User: The target is a virulence factor domain-containing protein from Rhodobacterales.

Target sequence: MAQITLVYWRDIPAQIIAGKGRRGVKKPLPERFEQAIDRAAMKIGAKDSDAYLAEWRKVAAGEEPGDDAEAAEAVLARILSDYDTARLRALIANDGWEPPSS

Starting minibinder: SLPEVREIIRKTKEGKYQEALKLLKEYASKDKEMEENLNRFLSYMIKLFGKDKAAEIVMKAVVKIVEKEGAEALKDQFDLLGDVLKRKLAQ

A model of the two together, with the target as the first chain:
Amino acid sequence: MAQITLVYWRDIPAQIIAGKGRRGVKKPLPERFEQAIDRAAMKIGAKDSDAYLAEWRKVAAGEEPGDDAEAAEAVLARILSDYDTARLRALIANDGWEPPSS
Amino acid sequence: SLPEVREIIRKTKEGKYQEALKLLKEYASKDKEMEENLNRFLSYMIKLFGKDKAAEIVMKAVVKIVEKEGAEALKDQFDLLGDVLKRKLAQ
């Protein structure tokens, strides 16, 4: 079992950390996630210039079976499935936040 | 120290972002990891927004972090950002 920590900017995921301490596996997400964060952050810069730095956060995301590398790959696959292009575009359009479901 | 952080905040609130950034760099120079992460973050902001806007963004965020969580939180926040931004600066 590996401990999972996710790094977000607002509601956009950026990185997976599997394991504890500096020996944990840090797995960056594909470039489209970074691009989504950059696009949202540039849009916001005109009205809330400090949010880019201030809105990064670590979120404890439970445990995942396998060693650190196997767990990171499994979590990566799940994030890729959950965050398709349409979801990322909606996040960008809503300043990095999940849109209201209703 | 507290007087250094107060001066950084005062300069930022006066809109003197380049002066505030200079003071922040002097403050961060006391901690090698903090200095490296500050430089990494600043380089990324300059790449995205240009030098003048980057200073404004960085200093306003520093003030928000300090007012919310205290000066000691700066190192932890820069460590977090340093890890995220390493790949972006390699391009």

All structures and binding outcomes here are computed predictions, not assay measurements.

Would Gln77→Met in the binder likely compromise its hold on the target?

Reply: Yes, the hold is predicted to weaken. Gln77, in binder helix 5, hydrogen bonds to the backbone of target Leu53. Methionine lacks the amide for that bond, and this candidate has no reliable placement on the target. The bond may help position the starting design, which remains our reference.

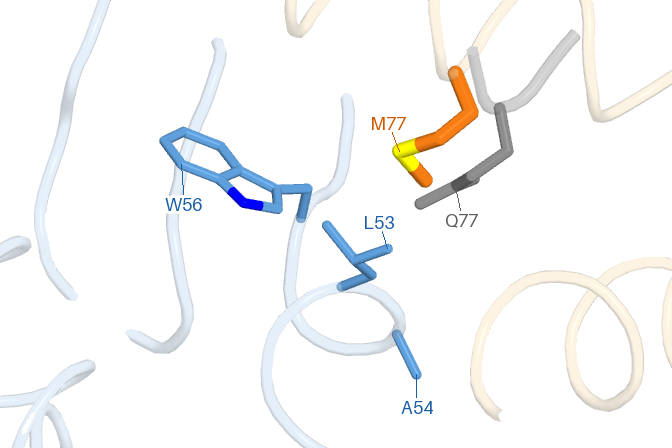
Gln77→Met, with the old side chain gray, the new one orange, and target Leu53, Ala54 and Trp56 blue. In every panel, a dashed line is a polar contact in that particular model; the description keeps to bonds found in a majority of the models.

User: Should I expect Met34→Asp to leave binding intact, or change it?

Reply: Expect a change for the worse. Met34, in binder helix 3, has no lasting contact with the target, yet with aspartate the docking becomes uncertain. Exchanging a hydrophobic side chain for a short, charged one may unsettle this version of the binder.

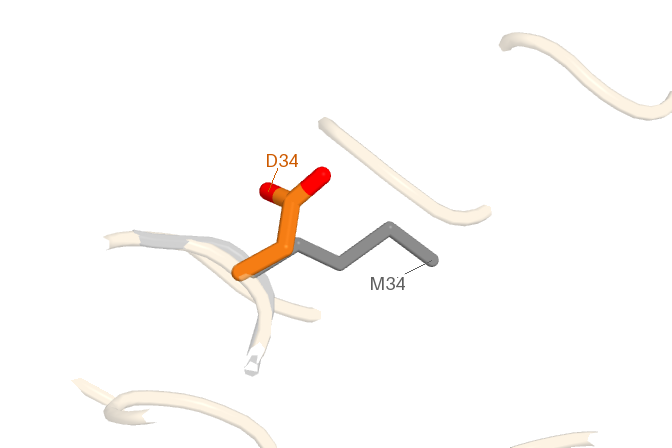
Met34→Asp, with the candidate overlaid on the earlier pose and no target residue near enough to show.

User: Identify the impact of Lys75→Ala on binding strength.

Reply: Predicted strength increases greatly, making this candidate the reference. Neither side chain at this helix 5 position steadily touches the target. Elsewhere, binder Lys64 meets target Ala51, binder Lys68 hydrogen bonds to the backbone of target Ala54, and binder Asp79 forms a salt bridge with target Lys58. Binder Lys64 and Arg87 let go of target Asp48 and Pro28, respectively. Alanine favors helices and removes a positive charge, so it may help indirectly by seating helix 5 better.

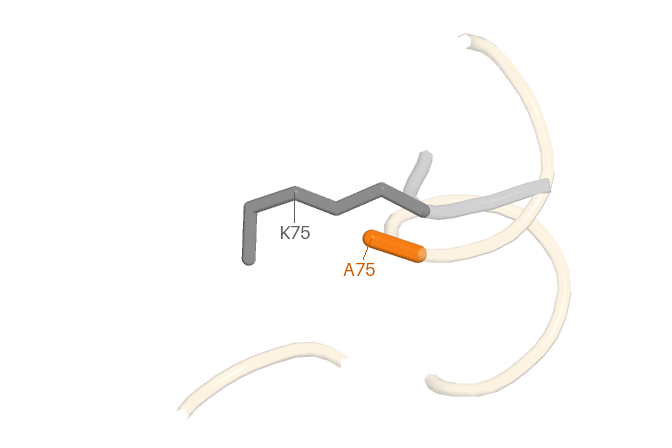
Lys75→Ala, with the old binder overlaid on the new pose and no target residue near enough to show.

User: Would Met34→Asp hurt how this new reference sticks?

Reply: Yes, it's predicted to hurt badly. Neither residue engages the target consistently, and binder Lys64 loses its contact with target Ala51. That small difference hardly explains so large a drop.

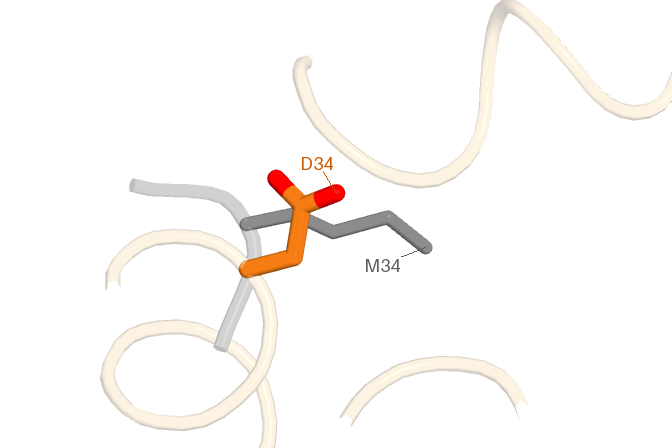
Met34→Asp, with no target residue within drawing range.

User: Is the binder improved by Glu33→Tyr?

Reply: It appears not; predicted binding hardly changes. Glu33, in binder helix 3, lies against target Arg22 and forms a salt bridge with it. Tyrosine keeps the contact without the charge pairing, suggesting that the bridge is dispensable or the ring compensates for it. The reference keeps glutamate.

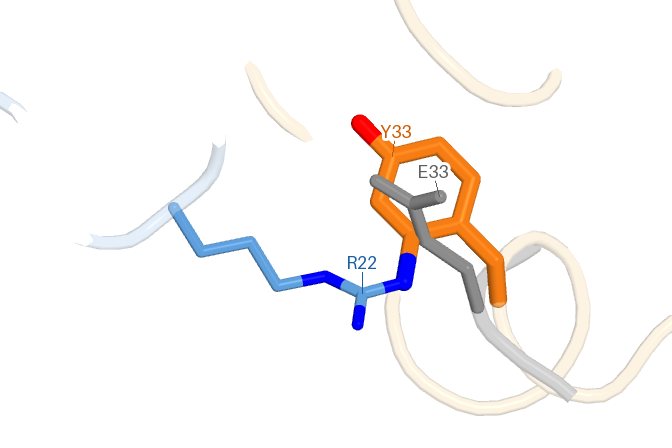
Glu33→Tyr beside target Arg22.

User: Would Leu81→Met likely compromise the binder's hold?

Reply: Yes, severely, according to the prediction. Leu81, in binder helix 5, nestles against target Leu53 and Trp56, whereas the methionine candidate finds no dependable binding arrangement. Both residues are hydrophobic, so this patch probably prefers leucine's branched shape to a longer, more flexible chain.

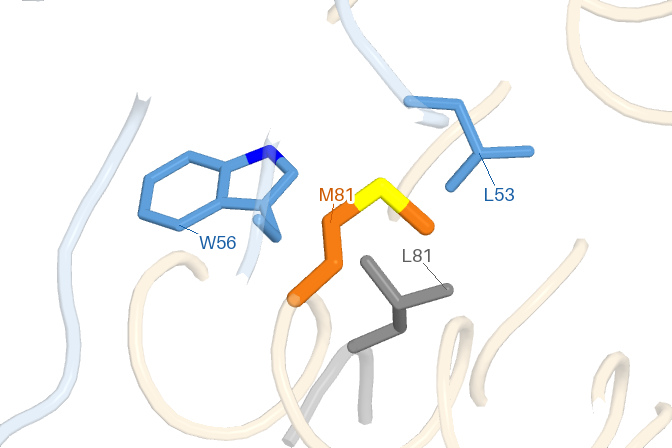
Leu81→Met with target Leu53 and Trp56.

User: Should I expect Lys64→Thr to leave binding intact, or change it?

Reply: Expect it to stay essentially intact. Lys64, in binder helix 4, touches target Asp50, Ala51 and Ala54, pairing its charge with Asp50. Threonine retains only the Ala54 contact. Binder Ile65 also parts from target Ala54, while binder Asp83 gains a hydrogen bond to target Gln15. The lysine's salt bridge seems optional, but the reference is unchanged.

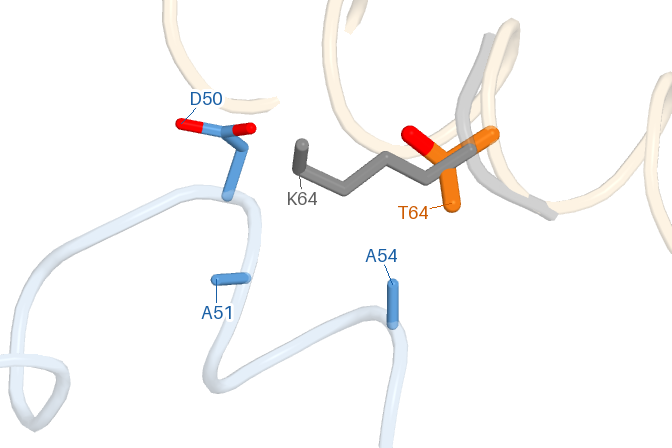
Lys64→Thr near target Asp50, Ala51 and Ala54.

User: Identify the impact of Asp76→Thr on binding strength.

Reply: Computed strength decreases sharply. Asp76, in binder helix 5, only grazes target Lys58, but with threonine the binder cannot be placed with any certainty. Losing a negative charge near that lysine may matter, as may threonine's weaker tendency to form helices.

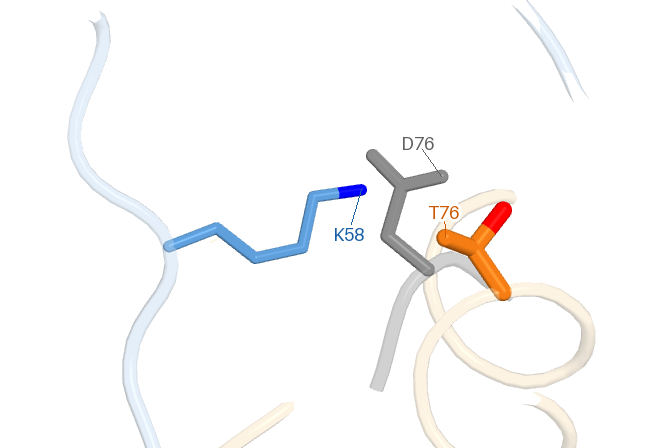
Asp76→Thr beside target Lys58.

User: Would Leu85→Ala hurt how the binder sticks?

Reply: Yes, it's predicted to hurt a great deal. Leu85, in binder helix 5, brushes target Leu53, and alanine falls short. Binder Lys64 trades target Ala51 for a salt bridge with Asp48, binder Lys68 loses its bond to target Ala54, and binder Ile57 reaches target Leu53. These shifts in helix 4 suggest that the leucine's bulk supports the binding face.

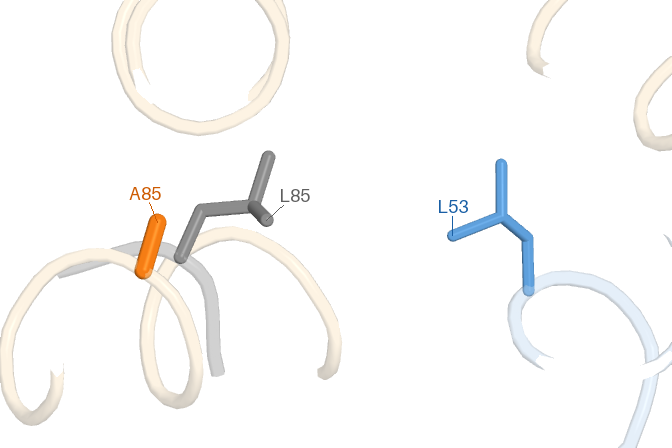
Leu85→Ala with target Leu53.

User: Is the binder improved by Val84→Ala?

Reply: It appears not; modelled binding worsens greatly. Both residues touch target Trp56 from helix 5, but alanine offers the ring less hydrophobic surface, a plausible cause. Binder Lys64 and Lys68 shift as in the previous candidate, and binder Asp83 loses its close fit against target Lys26. Binder Gln77 gains contact with target Trp56 and a bond to the Leu53 backbone, apparently without making up the loss.

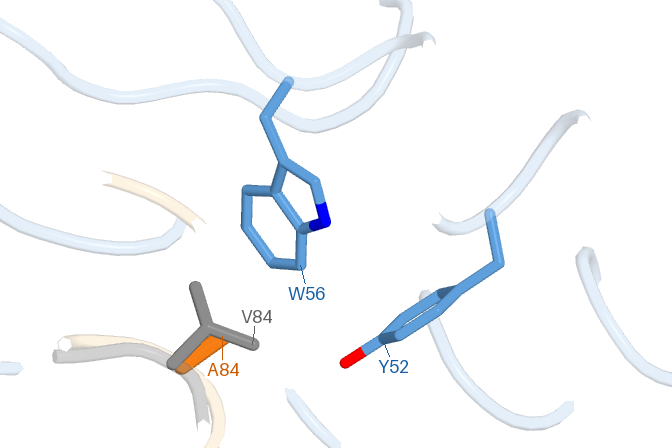
Val84→Ala near target Tyr52 and Trp56.

User: Would Asn37→Asp likely compromise the binder's hold?

Reply: Unlikely; the hold is predicted to tighten, and this candidate, still carrying Lys75→Ala, becomes the reference. Asn37, in binder helix 3, hydrogen bonds to target Arg22, while aspartate has no regular partner. However, binder Asp76 now settles against target Lys58 in a salt bridge, and binder Asp83 hydrogen bonds to target Gln15, though binder Leu80 leaves target Val7. The added negative charge may suit this basic region of the target.

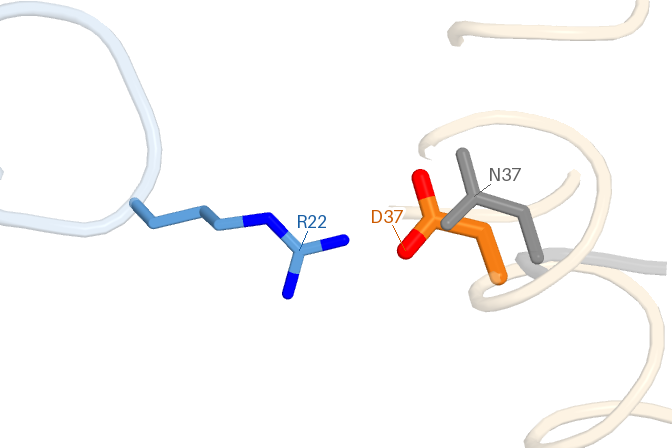
Asn37→Asp beside target Arg22.

User: Should I expect Glu69→Lys to leave binding intact, or change it?

Reply: Expect it to remain about the same. Glu69, in binder helix 4, makes no persistent target contact, whereas lysine hydrogen bonds to the backbone of target Trp56. Binder Asp37 pairs with target Arg23, and the backbone of binder Ala75 bonds to target Arg22. Meanwhile, binder Glu36 and Arg87 lose target Arg22 and Pro28, respectively. The gains and losses may cancel, and the replacement is not kept.

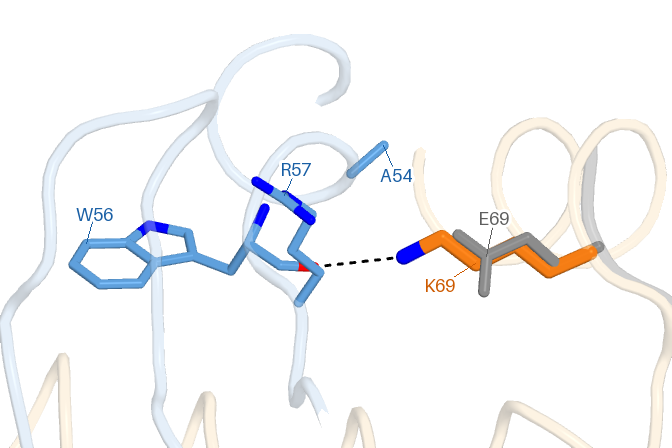
Glu69→Lys with target Ala54, Trp56 and Arg57.

User: Identify the impact of Ile46→Glu on binding strength.

Reply: Predicted strength is essentially unaffected. Neither side chain at this helix 3 position stays in touch with the target, which may be why swapping a hydrophobic residue for a charged one is tolerated. The reference keeps isoleucine.

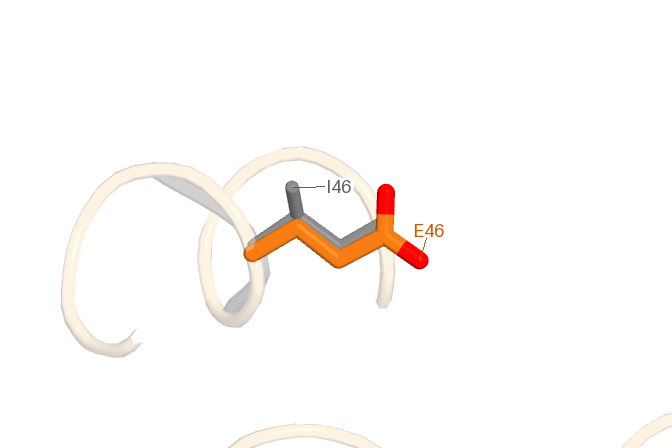
Ile46→Glu, with no target residue close enough to appear.

User: Would Ala90→Ser hurt how the binder sticks?

Reply: No, the prediction shows no real effect. Position 90 lies in helix 5 near the binder's end, and neither residue has a steady partner on the target. Serine's hydroxyl seems to add nothing, and alanine stays.

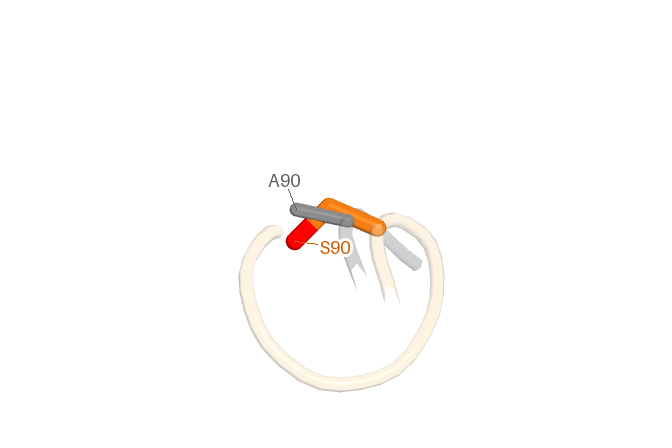
Ala90→Ser, with no target residue near enough to draw.

User: Is the binder improved by Leu80→Phe?

Reply: It appears not; predicted binding is far worse. Leu80, in binder helix 5, rests against target Trp56, Arg57 and Lys58. Phenylalanine keeps these neighbors and adds target Val7, but binder Glu36 loses its salt bridge to target Arg22, and binder Lys64 no longer fits snugly against target Asp50 and Ala51. The larger ring may gain local contact at the expense of the overall fit.

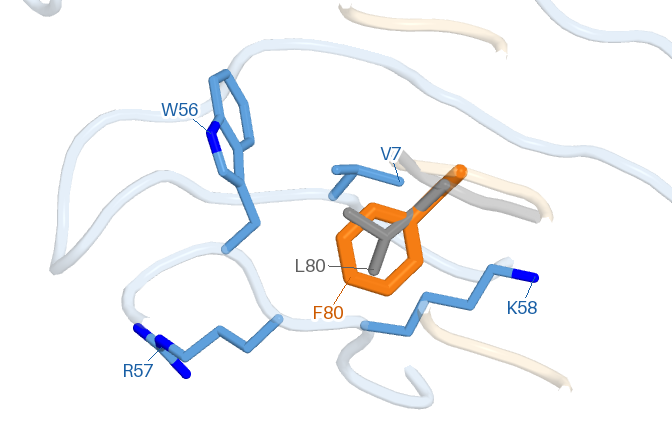
Leu80→Phe among target Val7, Trp56, Arg57 and Lys58.

User: Would Gln77→Met likely compromise the hold of the current reference?

Reply: Unlikely; the modelled hold stays about the same. Binder Gln77 here hydrogen bonds to the backbone of target Trp56, and methionine substitutes a nonpolar contact with that residue. Since this replacement is unfavorable in the starting design, Ala75 and Asp37 may make the binder less reliant on the glutamine. The reference retains it.

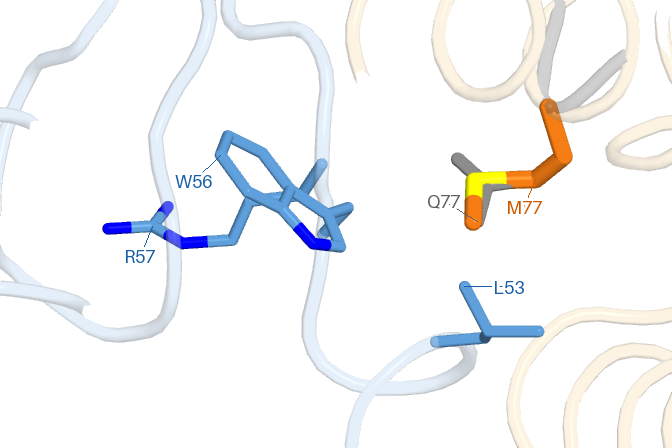
Gln77→Met with target Leu53, Trp56 and Arg57.

User: Should I expect Met34→Asp to leave this reference's binding intact, or change it?

Reply: Expect it to stay intact. Binder Met34 still has no stable target contact, but aspartate now forms a salt bridge with target Arg22. Binder Leu80 regains target Val7, while binder Arg87 loses target Pro28. Only Asn37→Asp separates this candidate from the last one carrying Asp34, so it seems to make the replacement tolerable, perhaps by changing how helix 3 meets the arginine. Methionine stays.

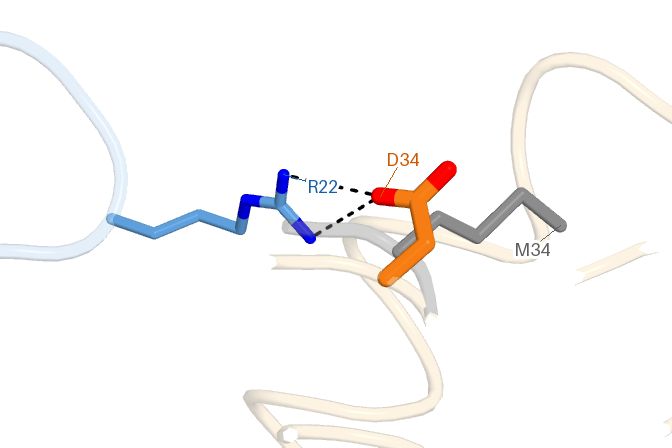
Met34→Asp beside target Arg22.

User: Identify the impact of Lys60→Asn on binding strength.

Reply: Computed strength is about the same, so the reference stands. Lys60, in binder helix 4, leans on target Asp50 without a salt bridge, and asparagine preserves that contact. A positive charge appears unnecessary here.

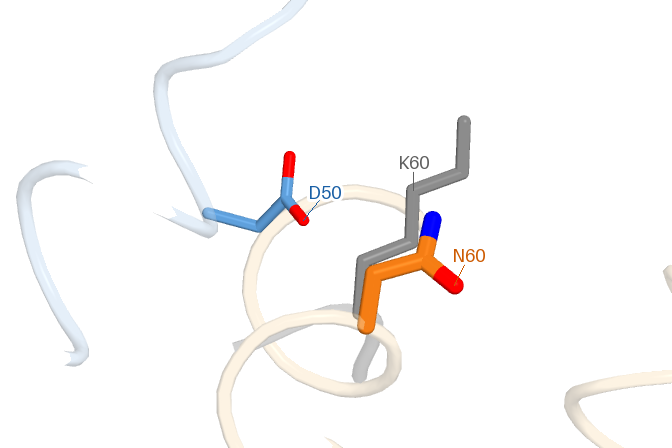
Lys60→Asn beside target Asp50.

User: Which design comes out best, and what does this target want from a binder?

Reply: The best carries Asn37→Asp + Lys75→Ala and is predicted to bind far better than the start, with a confidently modelled interface.

Final sequence: SLPEVREIIRKTKEGKYQEALKLLKEYASKDKEMEEDLNRFLSYMIKLFGKDKAAEIVMKAVVKIVEKEGAEALADQFDLLGDVLKRKLAQ

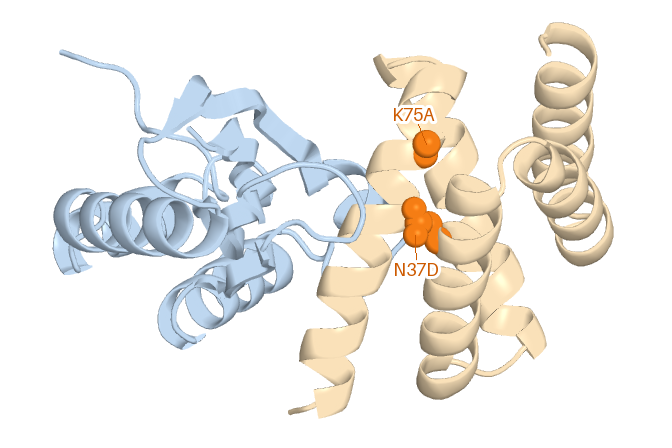
The whole final complex, with the target pale blue, the binder pale orange, and the side chains from Asn37→Asp + Lys75→Ala as orange spheres.

The predictions favor a closely fitted hydrophobic center over target Leu53 and Trp56. Binder Leu80, Leu81 and Val84 supply it, with Leu85 in apparent support and further contacts from Phe41, Met45 and Ala61, which no candidate varies. Size and shape both seem to matter: avoid phenylalanine at 80, methionine at 81, and alanine at 84 or 85.

Around that center, they favor complementary charges. Binder Asp76, Asp79 and Asp83 face target Lys58 and Lys26, and threonine at 76 is strongly disfavored. Binder Arg87 and Lys88 pair with target Glu34 and Asp38, though their importance is untested. Binder positions 33, 46, 60, 64, 69 and 90 accept the replacements tried without gain.

The predictions also favor alanine at binder position 75 and aspartate at 37, although neither steadily touches the target. Binder Met34 and Gln77 are safest kept, since their replacements are tolerated only in the design carrying both improvements.